# What a tetratricopeptide repeat protein asks of a nanobody

The target is a tetratricopeptide repeat protein from Hallella, and the binder is a nanobody.

Target sequence: MTTSTNHGASASNAAHAYEPDLARSYNNLANLYRDTQRFTESEKMYKAALEIRKRLAEANPQAYEPVLADSYCNLAILYYDTQRFNESEDMYNAALAIRERLGIEQPR

Starting nanobody, numbered straight along the chain: EVKLVESGGGLVQPGGSLRLSCAASGSGFYFLKMGWYRQTPGKQRDLVADIRLRGGTKYGDSVKGRFTISRDNTKNTVYLQMNSLKPEDTAVYYCYGEDFSSVTYWGQGTQVTVSS

Computed backbone of the complex, before any changes:
């Protein structure tokens, strides 16, 4: 966050500090659309969040690969709920690959 | 609440057939894999078969060629067709599912007995 204090030296970049919050907002909107059975809108918003998080994770894998994996899982759930089962497993496998690289312990 | 419910077990003669079914009660379950383990008294559960969401299957060595697993993804239901049954197949058969959070769910088990 503090990288957005732009009144001194030239450290902050508001566009970059802004993008994690934007991705979170898209994800939350996608959840709402899914929960209200607006599946086309939900997919669009999950994909918007995913796109942002891919770029963030390319620049800083340790900070952003965890939320990137979450975005893949959300798409996996959406695709399951909409009977797109091949796509669902593909998204889940992408999330799993990230979590295995990070050493995140799976829930029991 | 999550509950896996098995059906189709029973007593059958050697060489006979049984079809097991297992369904998740309710909705909101996201299973990567569904399948069957079996257990005889005093032993660990052994894999019989499982099937992935995309349809990939895995079988235990002792049942290959005799048992066929399938699933209906829209109903979260898995089936096991058991042919050419042998006395050695006698066991409690447990349905299981592994969800997208790697949590494993187990049924209560159904007895299969292969005997004259």
């Amino acid at each position: 966050m503090t990288t957005s204090t732009n009144h001194g030296a030239s450290a902050s970049n508001a566009a970059h500090a802004y993008e994690p919050d934007l991705a979170r907002s898209y994800n939350n909107l996608a959840n709402l659309y899914r929960d209200t059975q607006r599946f086309t809108e939900s997919e669009k918003m999950y994909k918007a969040a995913l796109e942002i998080r891919k770029r963030l994770a390319e620049a800083n894998p340790q900070a952003y690969e965890p939320v990137l994996a979450d975005s893949y899982c959300n798409l996996a759930i959406l695709y399951y709920d909409t009977q797109r089962f091949n796509e669902s497993e593909d998204m889940y496998n992408a999330a799993l690959a990230i979590r295995e690289r990070l050493g995140i312990e799976q829930p029991r | 609440e999550v509950k896996l419910v098995e059906s189709g077990g029973g007593l059958v003669q050697p060489g006979g057939s049984l079809r097991l079914s297992c369904a998740a009660s309710g909705s909101g379950f996201y299973f990567l894999k569904m399948g069957w383990y079996r257990q005889t008294p005093g032993k660990q559960r052994d894999l019989v078969a499982d099937i992935r969401l995309r349809g990939g299957t895995k079988y235990g060595d002792s049942v290959k060629g005799r048992f066929t697993i399938s699933r209906d993804n829209t109903k979260n239901t898995v089936y096991l067709q058991m042919n050419s049954l042998k006395p050695e197949d006698t066991a409690v058969y447990y349905c299981y599912g592994e969800d997208f959070s790697s949590v494993t769910y187990w049924g209560q088990g159904t007895q299969v007995t292969v005997s004259s």

Every structure and every effect described here is computed by a structure prediction model and its view of the interface, not measured in a laboratory.

1. What happens when R52S/S102G/V103R reshapes two of the binding loops? In the starting design, Arg52 in CDR2 lies against target Glu89 and forms a salt bridge with it. In CDR3, Ser102 hydrogen-bonds to target Tyr92, and Val103 rests against target Pro107 and Arg108. The trio is computed to be unfavorable, so the starting design remains the best design so far. Ser52 keeps a hydrogen bond to Glu89 but not the charge pairing, Gly102 only grazes Tyr92, and Arg103 finds no lasting partner. One likely factor is that Arg103 brings a positive charge to a spot where valine had sat beside the target's own Arg108.

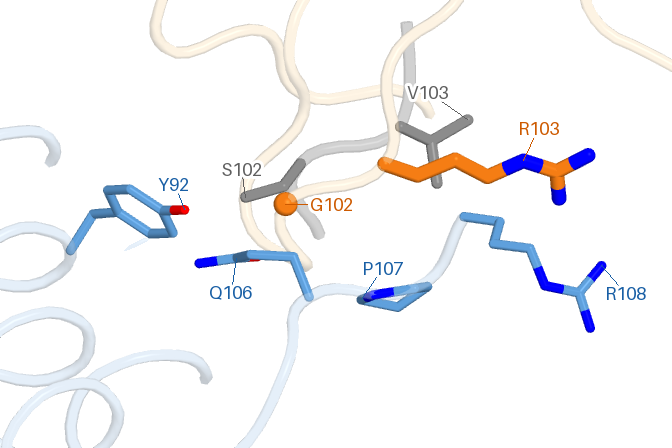
S102G and V103R in close-up, with the old side chains gray, the new ones orange and target residues Tyr92, Gln106, Pro107 and Arg108 blue. Dashes in these pictures mark polar contacts in a single prediction; the description keeps to bonds found in a majority of the models.

2. Can the loops do with less bulk and one more charge, as in L32G/S101K/S102G? Leu32 in CDR1 sits against target Glu89 and Tyr92, Ser101 in CDR3 brushes Gln106 and Pro107, and Ser102 hydrogen-bonds to Tyr92. This version ranks higher than the starting design and becomes the best design so far. Lys101 now rests against target Cys73, and its backbone hydrogen-bonds to Arg99. Elsewhere in CDR3, Glu98 gains a hydrogen bond to Tyr92, and the backbone of Phe100 gains one to Arg99. Arg52 gives up its salt bridge with Glu89, so the new CDR3 bonds may be compensating. The trial can't say which mutation matters most, though S102G also appeared in the first trial without rescuing it.

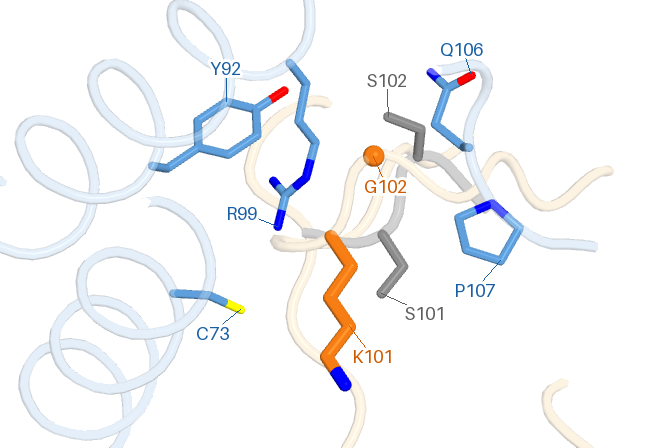
S101K and S102G in close-up, with target residues Cys73, Tyr92, Arg99, Gln106 and Pro107.

3. How does the interface respond to more polar side chains in all three loops, through F31H/L53Y/T104Q? Phe31 in CDR1 skims target Tyr80, Leu53 in CDR2 nestles against Tyr80, Ser88 and Glu89, and Thr104 in CDR3 lightly meets Gln106. By the score, the variant is inferior by a wide margin, and the best design so far is unchanged. The model can't place this binder with confidence, so there are no new contacts to interpret. Tyr53 is bulkier and more polar than leucine and may suit its spot poorly, but the three mutations can't be separated.

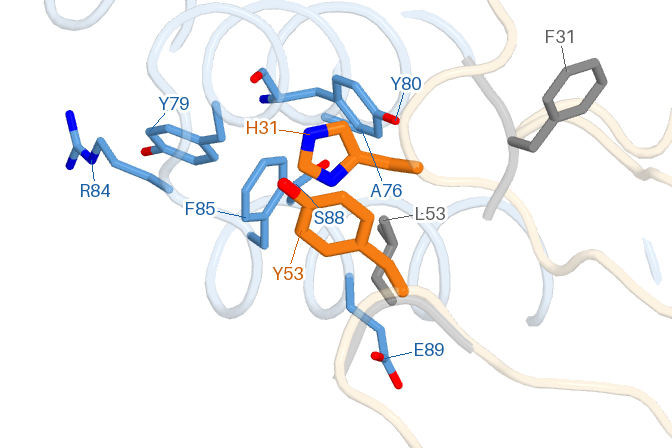
L53Y and F31H laid onto the earlier design's pose, near target residues Ala76, Tyr79, Tyr80, Arg84, Phe85, Ser88 and Glu89.

4. What do Y30S/R54F/F100D do to three of the busiest side chains? Tyr30 in CDR1 leans on target Ile77, Tyr80 and Asp81 and hydrogen-bonds to Asp81. Arg54 in CDR2 hydrogen-bonds to Asn86, forms a salt bridge with Asp90 and lies against Asn86 and Glu89, while its backbone bonds to Glu89. Phe100 in CDR3 is set against Ala76, Ile77, Tyr80 and Tyr92. The combination is computed to be highly unfavorable and is not carried forward. No reliable pose emerges. A probable contributor is Asp100, which puts a negative charge where an aromatic ring had met largely hydrophobic neighbors.

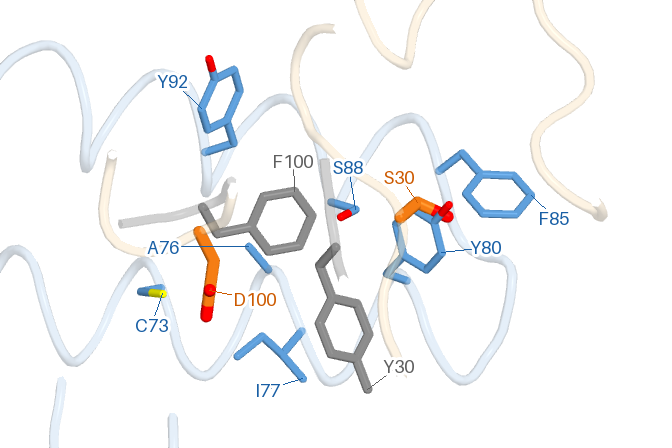
F100D and Y30S laid onto the earlier design's pose, near target residues Cys73, Ala76, Ile77, Tyr80, Phe85, Ser88 and Tyr92.

5. Would gentler changes to the same region, Y30F/F100L/V103R, be tolerated? Tyr30 and Phe100 have the contacts just described, and Val103 rests against target Pro107. The variant ranks lower, and the best design so far holds its place. Phe30 still meets Ala76, Ile77 and Tyr80 but has no hydrogen bond to Asp81, as expected of a side chain without a hydroxyl. Leu100 reaches only Ile77 and Tyr92, and Arg103 again has no steady contact. The framework residue Asn76 also loses its hydrogen bond to Tyr80.

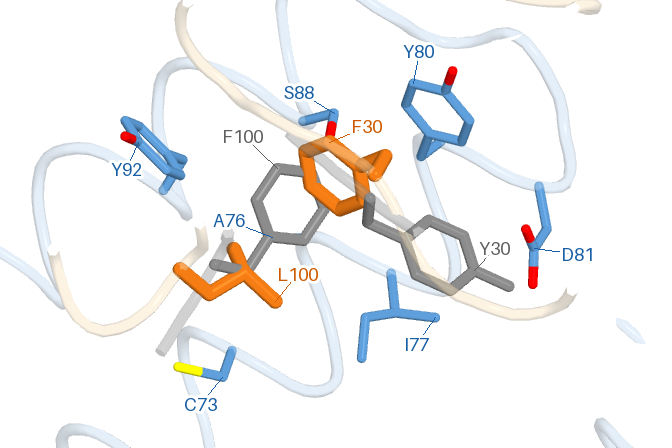
F100L and Y30F in close-up, with target residues Cys73, Ala76, Ile77, Tyr80, Asp81, Ser88 and Tyr92.

6. Is there room for longer side chains in CDR3, such as D99M/G102K? Asp99 makes only light contact with target Tyr92, and Gly102 does the same with Arg99 and Gln106. Despite those modest roles, the double mutation is far inferior by the score, and the best design so far stays as it was. The predicted pose is too uncertain to yield contacts. Lys102 would carry a positive charge close to the target's Arg99, and this repulsion may be part of the problem.

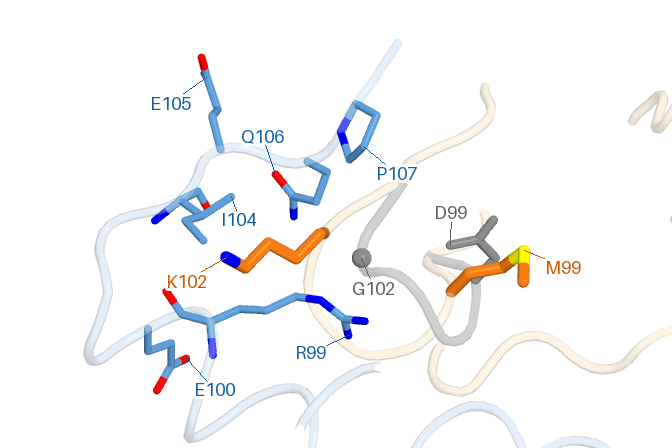
G102K and D99M laid onto the earlier design's pose, near target residues Arg99, Glu100, Ile104, Glu105, Gln106 and Pro107.

7. Does CDR2 need arginine itself, or just positive charge? R52K/L53F/R54K puts that to the test. Arg52 now hydrogen-bonds to target Asn93, Leu53 lies against Tyr80, Ser88 and Glu89, and Arg54 holds Asn86, Glu89 and Asp90. The result ranks much lower, so these mutations are dropped. The whole pose shifts: Lys52 only skims Glu89 and Asn93, Phe53 meets Tyr80 and Phe85, and Lys54 pairs with Glu89 instead of Asp90. Tyr30 also loses Ile77. Since both positive charges are kept, charge alone seems not to be enough here.

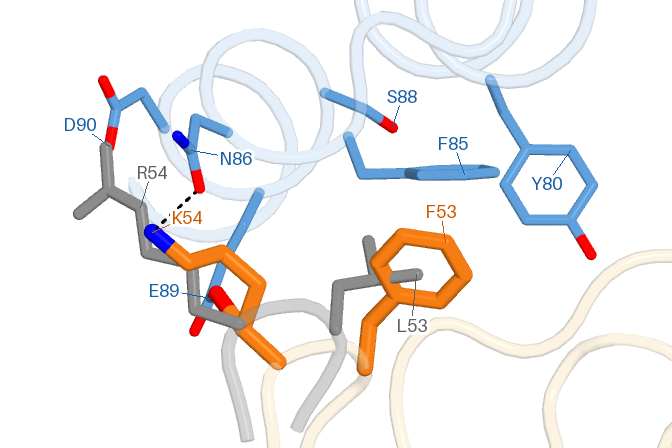
R54K and L53F in close-up, with target residues Tyr80, Phe85, Asn86, Ser88, Glu89 and Asp90.

8. What if Arg54 loses nearly its whole side chain, in R54A/D99H? Arg54 has the rich set of contacts with Asn86, Glu89 and Asp90 already described, while Asp99 just grazes Tyr92. The pair is computed to be favorable and becomes the best design so far. Ala54 keeps its backbone hydrogen bond to Glu89 and still rests against that residue, but the links to Asn86 and Asp90 are gone. His99 touches Tyr92 as lightly as aspartate did. These contacts don't explain the gain, and the two mutations were not tried apart.

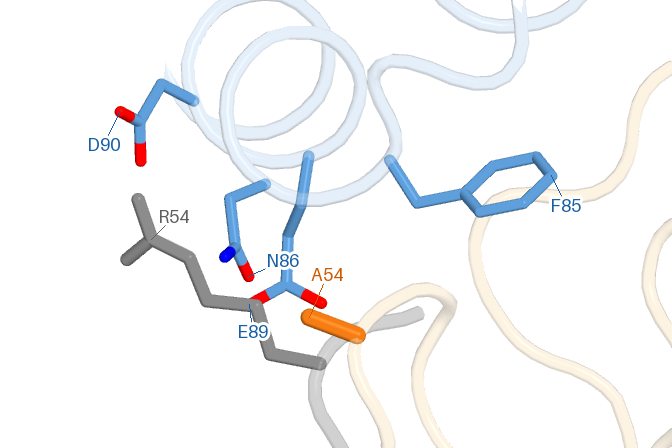
R54A in close-up, with target residues Phe85, Asn86, Glu89 and Asp90.

9. How far can side chains be trimmed, or lightly decorated, with F29A/L53V/A54S? Phe29 in CDR1 has no steady target contact. Leu53 lies against Tyr80, Ser88 and Glu89, with a backbone hydrogen bond to Glu89, and Ala54 meets Glu89 as before. Superior by the score, the trio is carried forward as the best design so far. Val53 now rests against Tyr80, Phe85 and Glu89. Ser54 keeps the backbone bond to Glu89, adds a side-chain hydrogen bond to the same residue and reaches Asn86. A small polar group beside a charged glutamate is a plausible source of the gain, though the other two mutations may share in it.

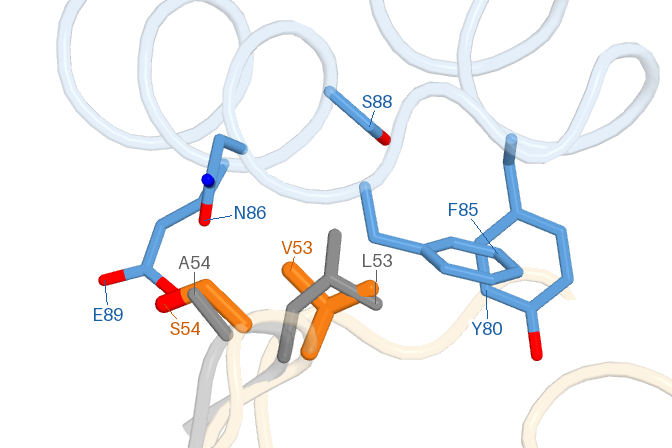
L53V and A54S in close-up, with target residues Tyr80, Phe85, Asn86, Ser88 and Glu89.

10. Can the tip of CDR3 switch charge and gain a polar side chain, as in K101E/G102N? Lys101 lightly touches target Cys73, Arg99 and Glu105, and Gly102 brushes Arg99 and Glu105. This variant ranks lower, leaving the best design so far in place. Asn102 in fact gains contact, lying against Arg99 and hydrogen-bonding to the backbone of Ile104, so extra contacts don't guarantee a better result. Glu101 no longer reaches Glu105. Losing a positive charge near that acidic residue may contribute.

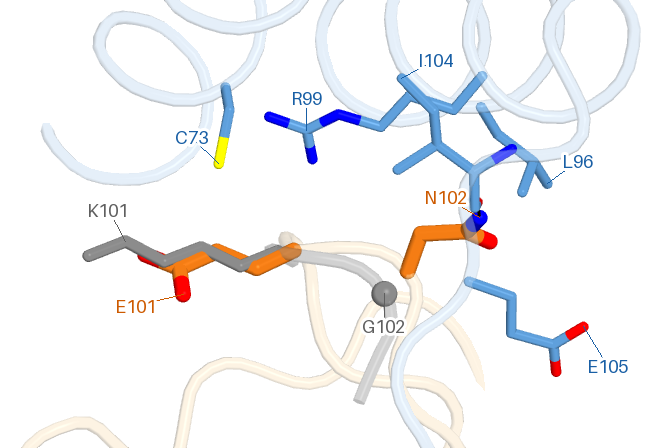
G102N and K101E in close-up, with target residues Cys73, Leu96, Arg99, Ile104 and Glu105.

11. Do very small adjustments matter, as in G32S/E98D/G102A? Gly32 and Gly102 only skim the target, at Tyr92 and at Arg99 and Glu105. Glu98 in CDR3 both hydrogen-bonds to Tyr92 and rests against it. The set is inferior by the score and is not kept. Ser32 gains contact with Tyr92, but Asp98 has no steady contact at all, perhaps because its side chain is shorter than glutamate's. Arg52 also loses its hydrogen bond to Asn93, and Ser54 loses Asn86.

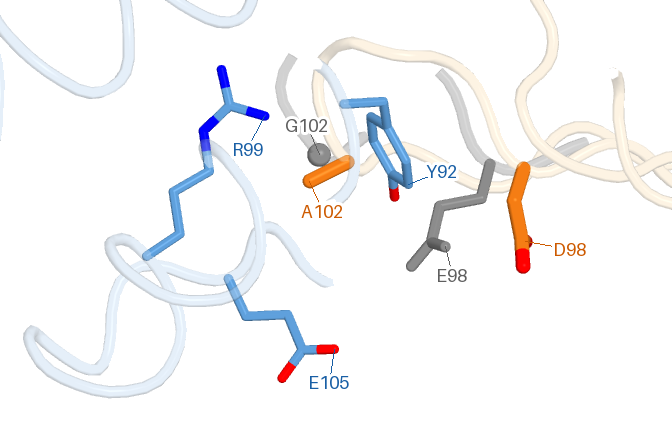
E98D and G102A in close-up, with target residues Tyr92, Arg99 and Glu105.

12. Could CDR1 do more with charge and bulk, through A29R/F31E/G32V? Ala29 and Phe31 each brush target Tyr80, and Gly32 brushes Tyr92. The change is computed to be strongly unfavorable, and the best design so far is unaffected. Arg29 makes light contact with Tyr80 and Asp81, Glu31 still grazes Tyr80, and Val32 settles against Tyr92. Meanwhile Phe100 loses Ile77. A charged Glu31 is probably a poorer neighbor for Tyr80's ring than phenylalanine, but the contacts alone don't account for so large a drop.

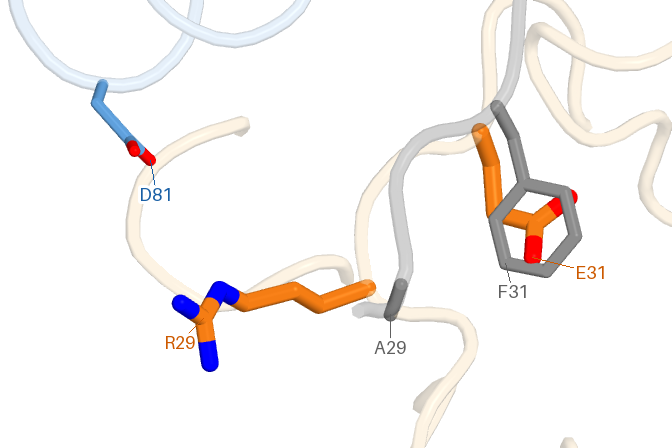
A29R and F31E in close-up, with target residue Asp81.

13. Will CDR2 accept rings in place of its small side chains, with V53H/S54Y? Val53 lies against target Tyr80, Phe85 and Glu89. Ser54 rests on Asn86 and Glu89 and hydrogen-bonds to Glu89 through both side chain and backbone. The pair ranks far lower and goes no further. The model offers no dependable pose. His53 is more polar than valine, which may fit badly beside Tyr80 and Phe85, but Tyr54 could be equally to blame.

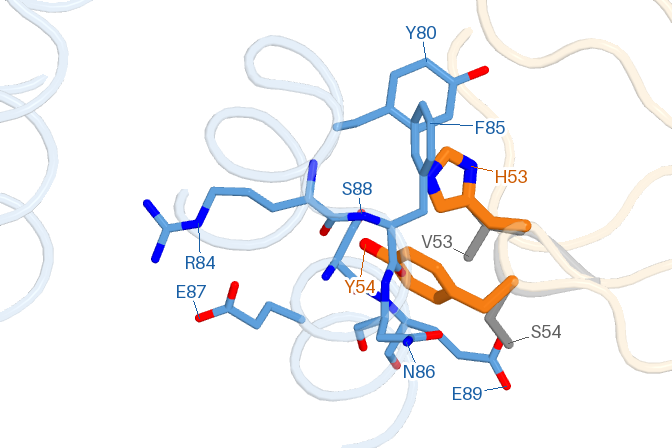
S54Y and V53H laid onto the earlier design's pose, near target residues Tyr80, Arg84, Phe85, Asn86, Glu87, Ser88 and Glu89.

14. What comes of putting leucine back at position 53 while filling two glycine positions, in G32R/V53L/G102L? Gly32 and Gly102 make only light contact, and Val53 has the contacts just given. The variant is inferior by a large margin, so the best design so far stands. Arg32 rests against Tyr92, and Leu102 lies against Gln106 with a backbone hydrogen bond to it. Leu53 touches the same target residues as valine, so the trouble may lie elsewhere: Arg52 no longer lies against Glu89 and loses its hydrogen bond to Asn93.

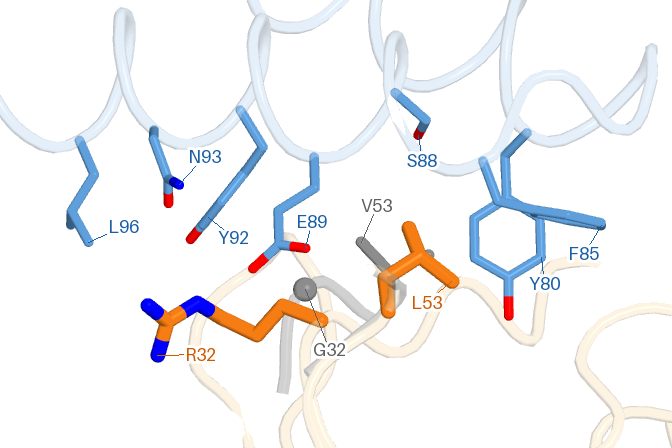
V53L and G32R in close-up, with target residues Tyr80, Phe85, Ser88, Glu89, Tyr92, Asn93 and Leu96.

15. Is a more aromatic surface a better match, as in Y30W/R52Y/V53Y? Tyr30 leans on Ile77, Tyr80 and Asp81 with a hydrogen bond to Asp81. Arg52 forms a salt bridge with Glu89 and hydrogen-bonds to Asn93, and Val53 meets Tyr80, Phe85 and Glu89. Computed to be very unfavorable, the trio is set aside. No trustworthy pose is found. Tyr52 lacks the positive charge that pairs with Glu89, a likely but unproven part of the loss.

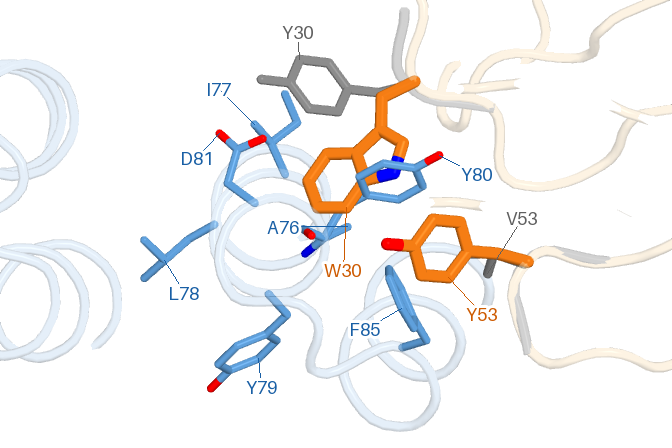
Y30W and V53Y laid onto the earlier design's pose, near target residues Ala76, Ile77, Leu78, Tyr79, Tyr80, Asp81 and Phe85.

16. What if the charge pattern of CDR2 is rewritten with G32Q/R52I/S54D? Gly32 skims Tyr92, Arg52 pairs with Glu89, and Ser54 hydrogen-bonds to that same glutamate. The new version ranks far lower, and the best design so far remains. Once more the pose can't be trusted. The chemistry suggests a reason: the set removes a positive charge near Glu89 and adds a negative one, so repulsion may replace attraction.

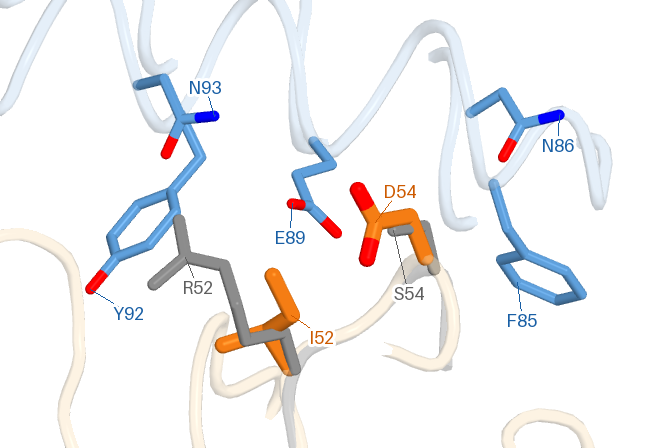
S54D and R52I laid onto the earlier design's pose, near target residues Phe85, Asn86, Glu89, Tyr92 and Asn93.

17. How much do two polar contacts count for, when Y30F/G55N/E98L removes them? Tyr30 hydrogen-bonds to Asp81, Glu98 hydrogen-bonds to Tyr92, and Gly55 in CDR2 has no steady contact. The result is inferior by the score and is not adopted. Phe30 still rests against Ile77, Tyr80 and Asp81, but without its hydrogen bond, and Leu98 just grazes Tyr92. Asn55 adds nothing lasting. Neither phenylalanine nor leucine has a polar side-chain group to replace the lost bonds, which probably explains part of the decline.

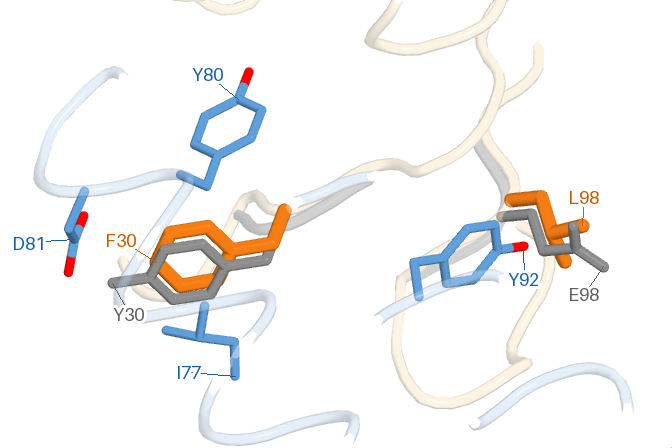
Y30F and E98L in close-up, with target residues Ile77, Tyr80, Asp81 and Tyr92.

18. Can serine's close relative stand in for it, in S54T/G102K? Ser54 holds Glu89 and lies against Asn86, while Gly102 brushes Arg99 and Glu105. The pair is computed to be far less favorable, so the best design so far is kept. There is no confident placement to examine. Threonine retains a hydroxyl and is only slightly larger than serine. Lys102 also met a poor result earlier, again with a partner, so it is a reasonable suspect because of its charge near Arg99.

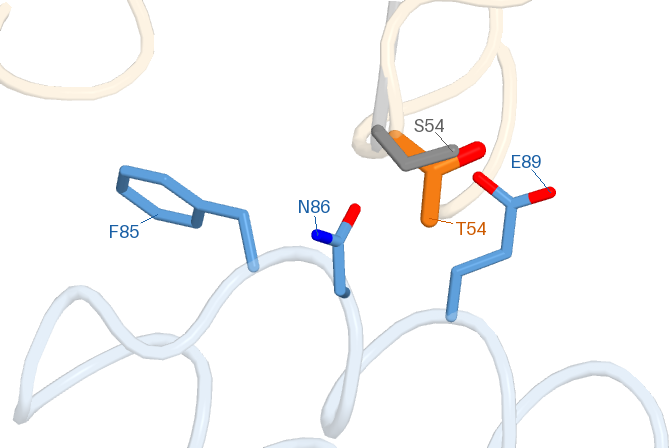
S54T laid onto the earlier design's pose, near target residues Phe85, Asn86 and Glu89.

19. Might histidine replace Arg52 while alanine replaces His99, in R52H/H99A? Arg52 has its salt bridge to Glu89 and hydrogen bond to Asn93, and His99 only skims Tyr92. This version ranks much lower and is not carried forward. The pose shifts, leaving His52 with a light touch on Tyr80 and Ala99 with no steady contact. Val53 loses Glu89 as well. Histidine is smaller than arginine and less reliably charged, so it may simply be a weak substitute.

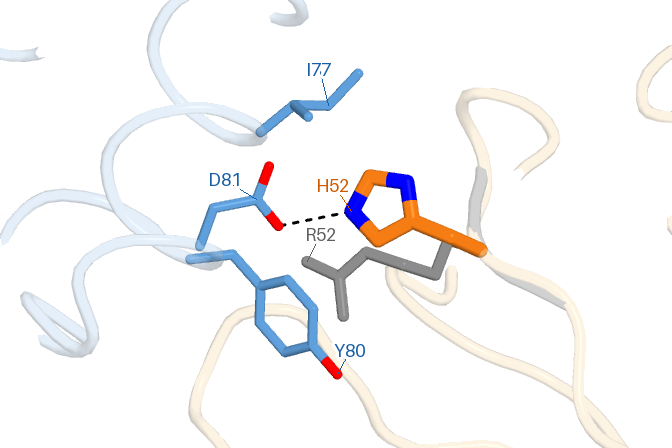
R52H, with the old binder laid onto the new pose, near target residues Ile77, Tyr80 and Asp81.

The overall best is the design from the ninth trial, which differs from the start by F29A/L32G/L53V/R54S/D99H/S101K/S102G. It ranks far higher than the starting design, with a predicted interface of moderate confidence.

Final nanobody: EVKLVESGGGLVQPGGSLRLSCAASGSGAYFGKMGWYRQTPGKQRDLVADIRVSGGTKYGDSVKGRFTISRDNTKNTVYLQMNSLKPEDTAVYYCYGEHFKGVTYWGQGTQVTVSS

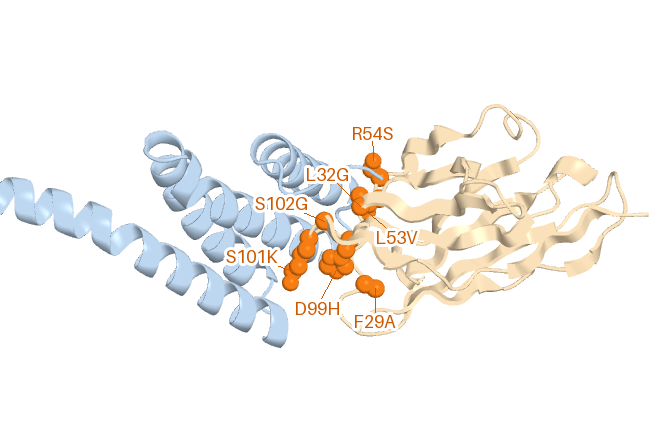
The whole final complex, with the target pale blue, the binder pale orange and the side chains that differ from the start shown as orange spheres.

What does this target want from a binder? The predictions favor side chains that suit a surface where hydrophobic and aromatic residues (Ala76, Ile77, Tyr80, Phe85, Tyr92) sit among acidic ones (Asp81, Glu89).

Two aromatic residues carry much of the hydrophobic side. Position 30 favors tyrosine, which covers Ile77 and Tyr80 and bonds to Asp81; phenylalanine, serine and tryptophan all appear in lower-ranked sets. Position 100 favors phenylalanine, with leucine and aspartate both faring worse in company.

CDR2 handles Glu89. Position 52 favors arginine, and serine, lysine, tyrosine, isoleucine and histidine all came with losses. Position 53 favors a compact hydrophobic residue such as valine. Leucine served earlier designs, but rings there did poorly. Position 54 favors something small: alanine and then serine came with gains, while lysine, threonine, aspartate and large aromatics did not.

In CDR3, position 98 favors glutamate for its bond to Tyr92, and position 101 favors lysine over glutamate. Glycine looks best at 32 and 102, where every later replacement ranked lower, and arginine at 103 is best avoided. In the framework, Asn73 and Asn76 support the interface through Tyr80 and are worth leaving alone, though neither was mutated.

Nearly all these lessons come from mutations made together, so each is a lean rather than a proof. The broadest caution is that more contact is not always better: several variants gained contacts and still ranked lower.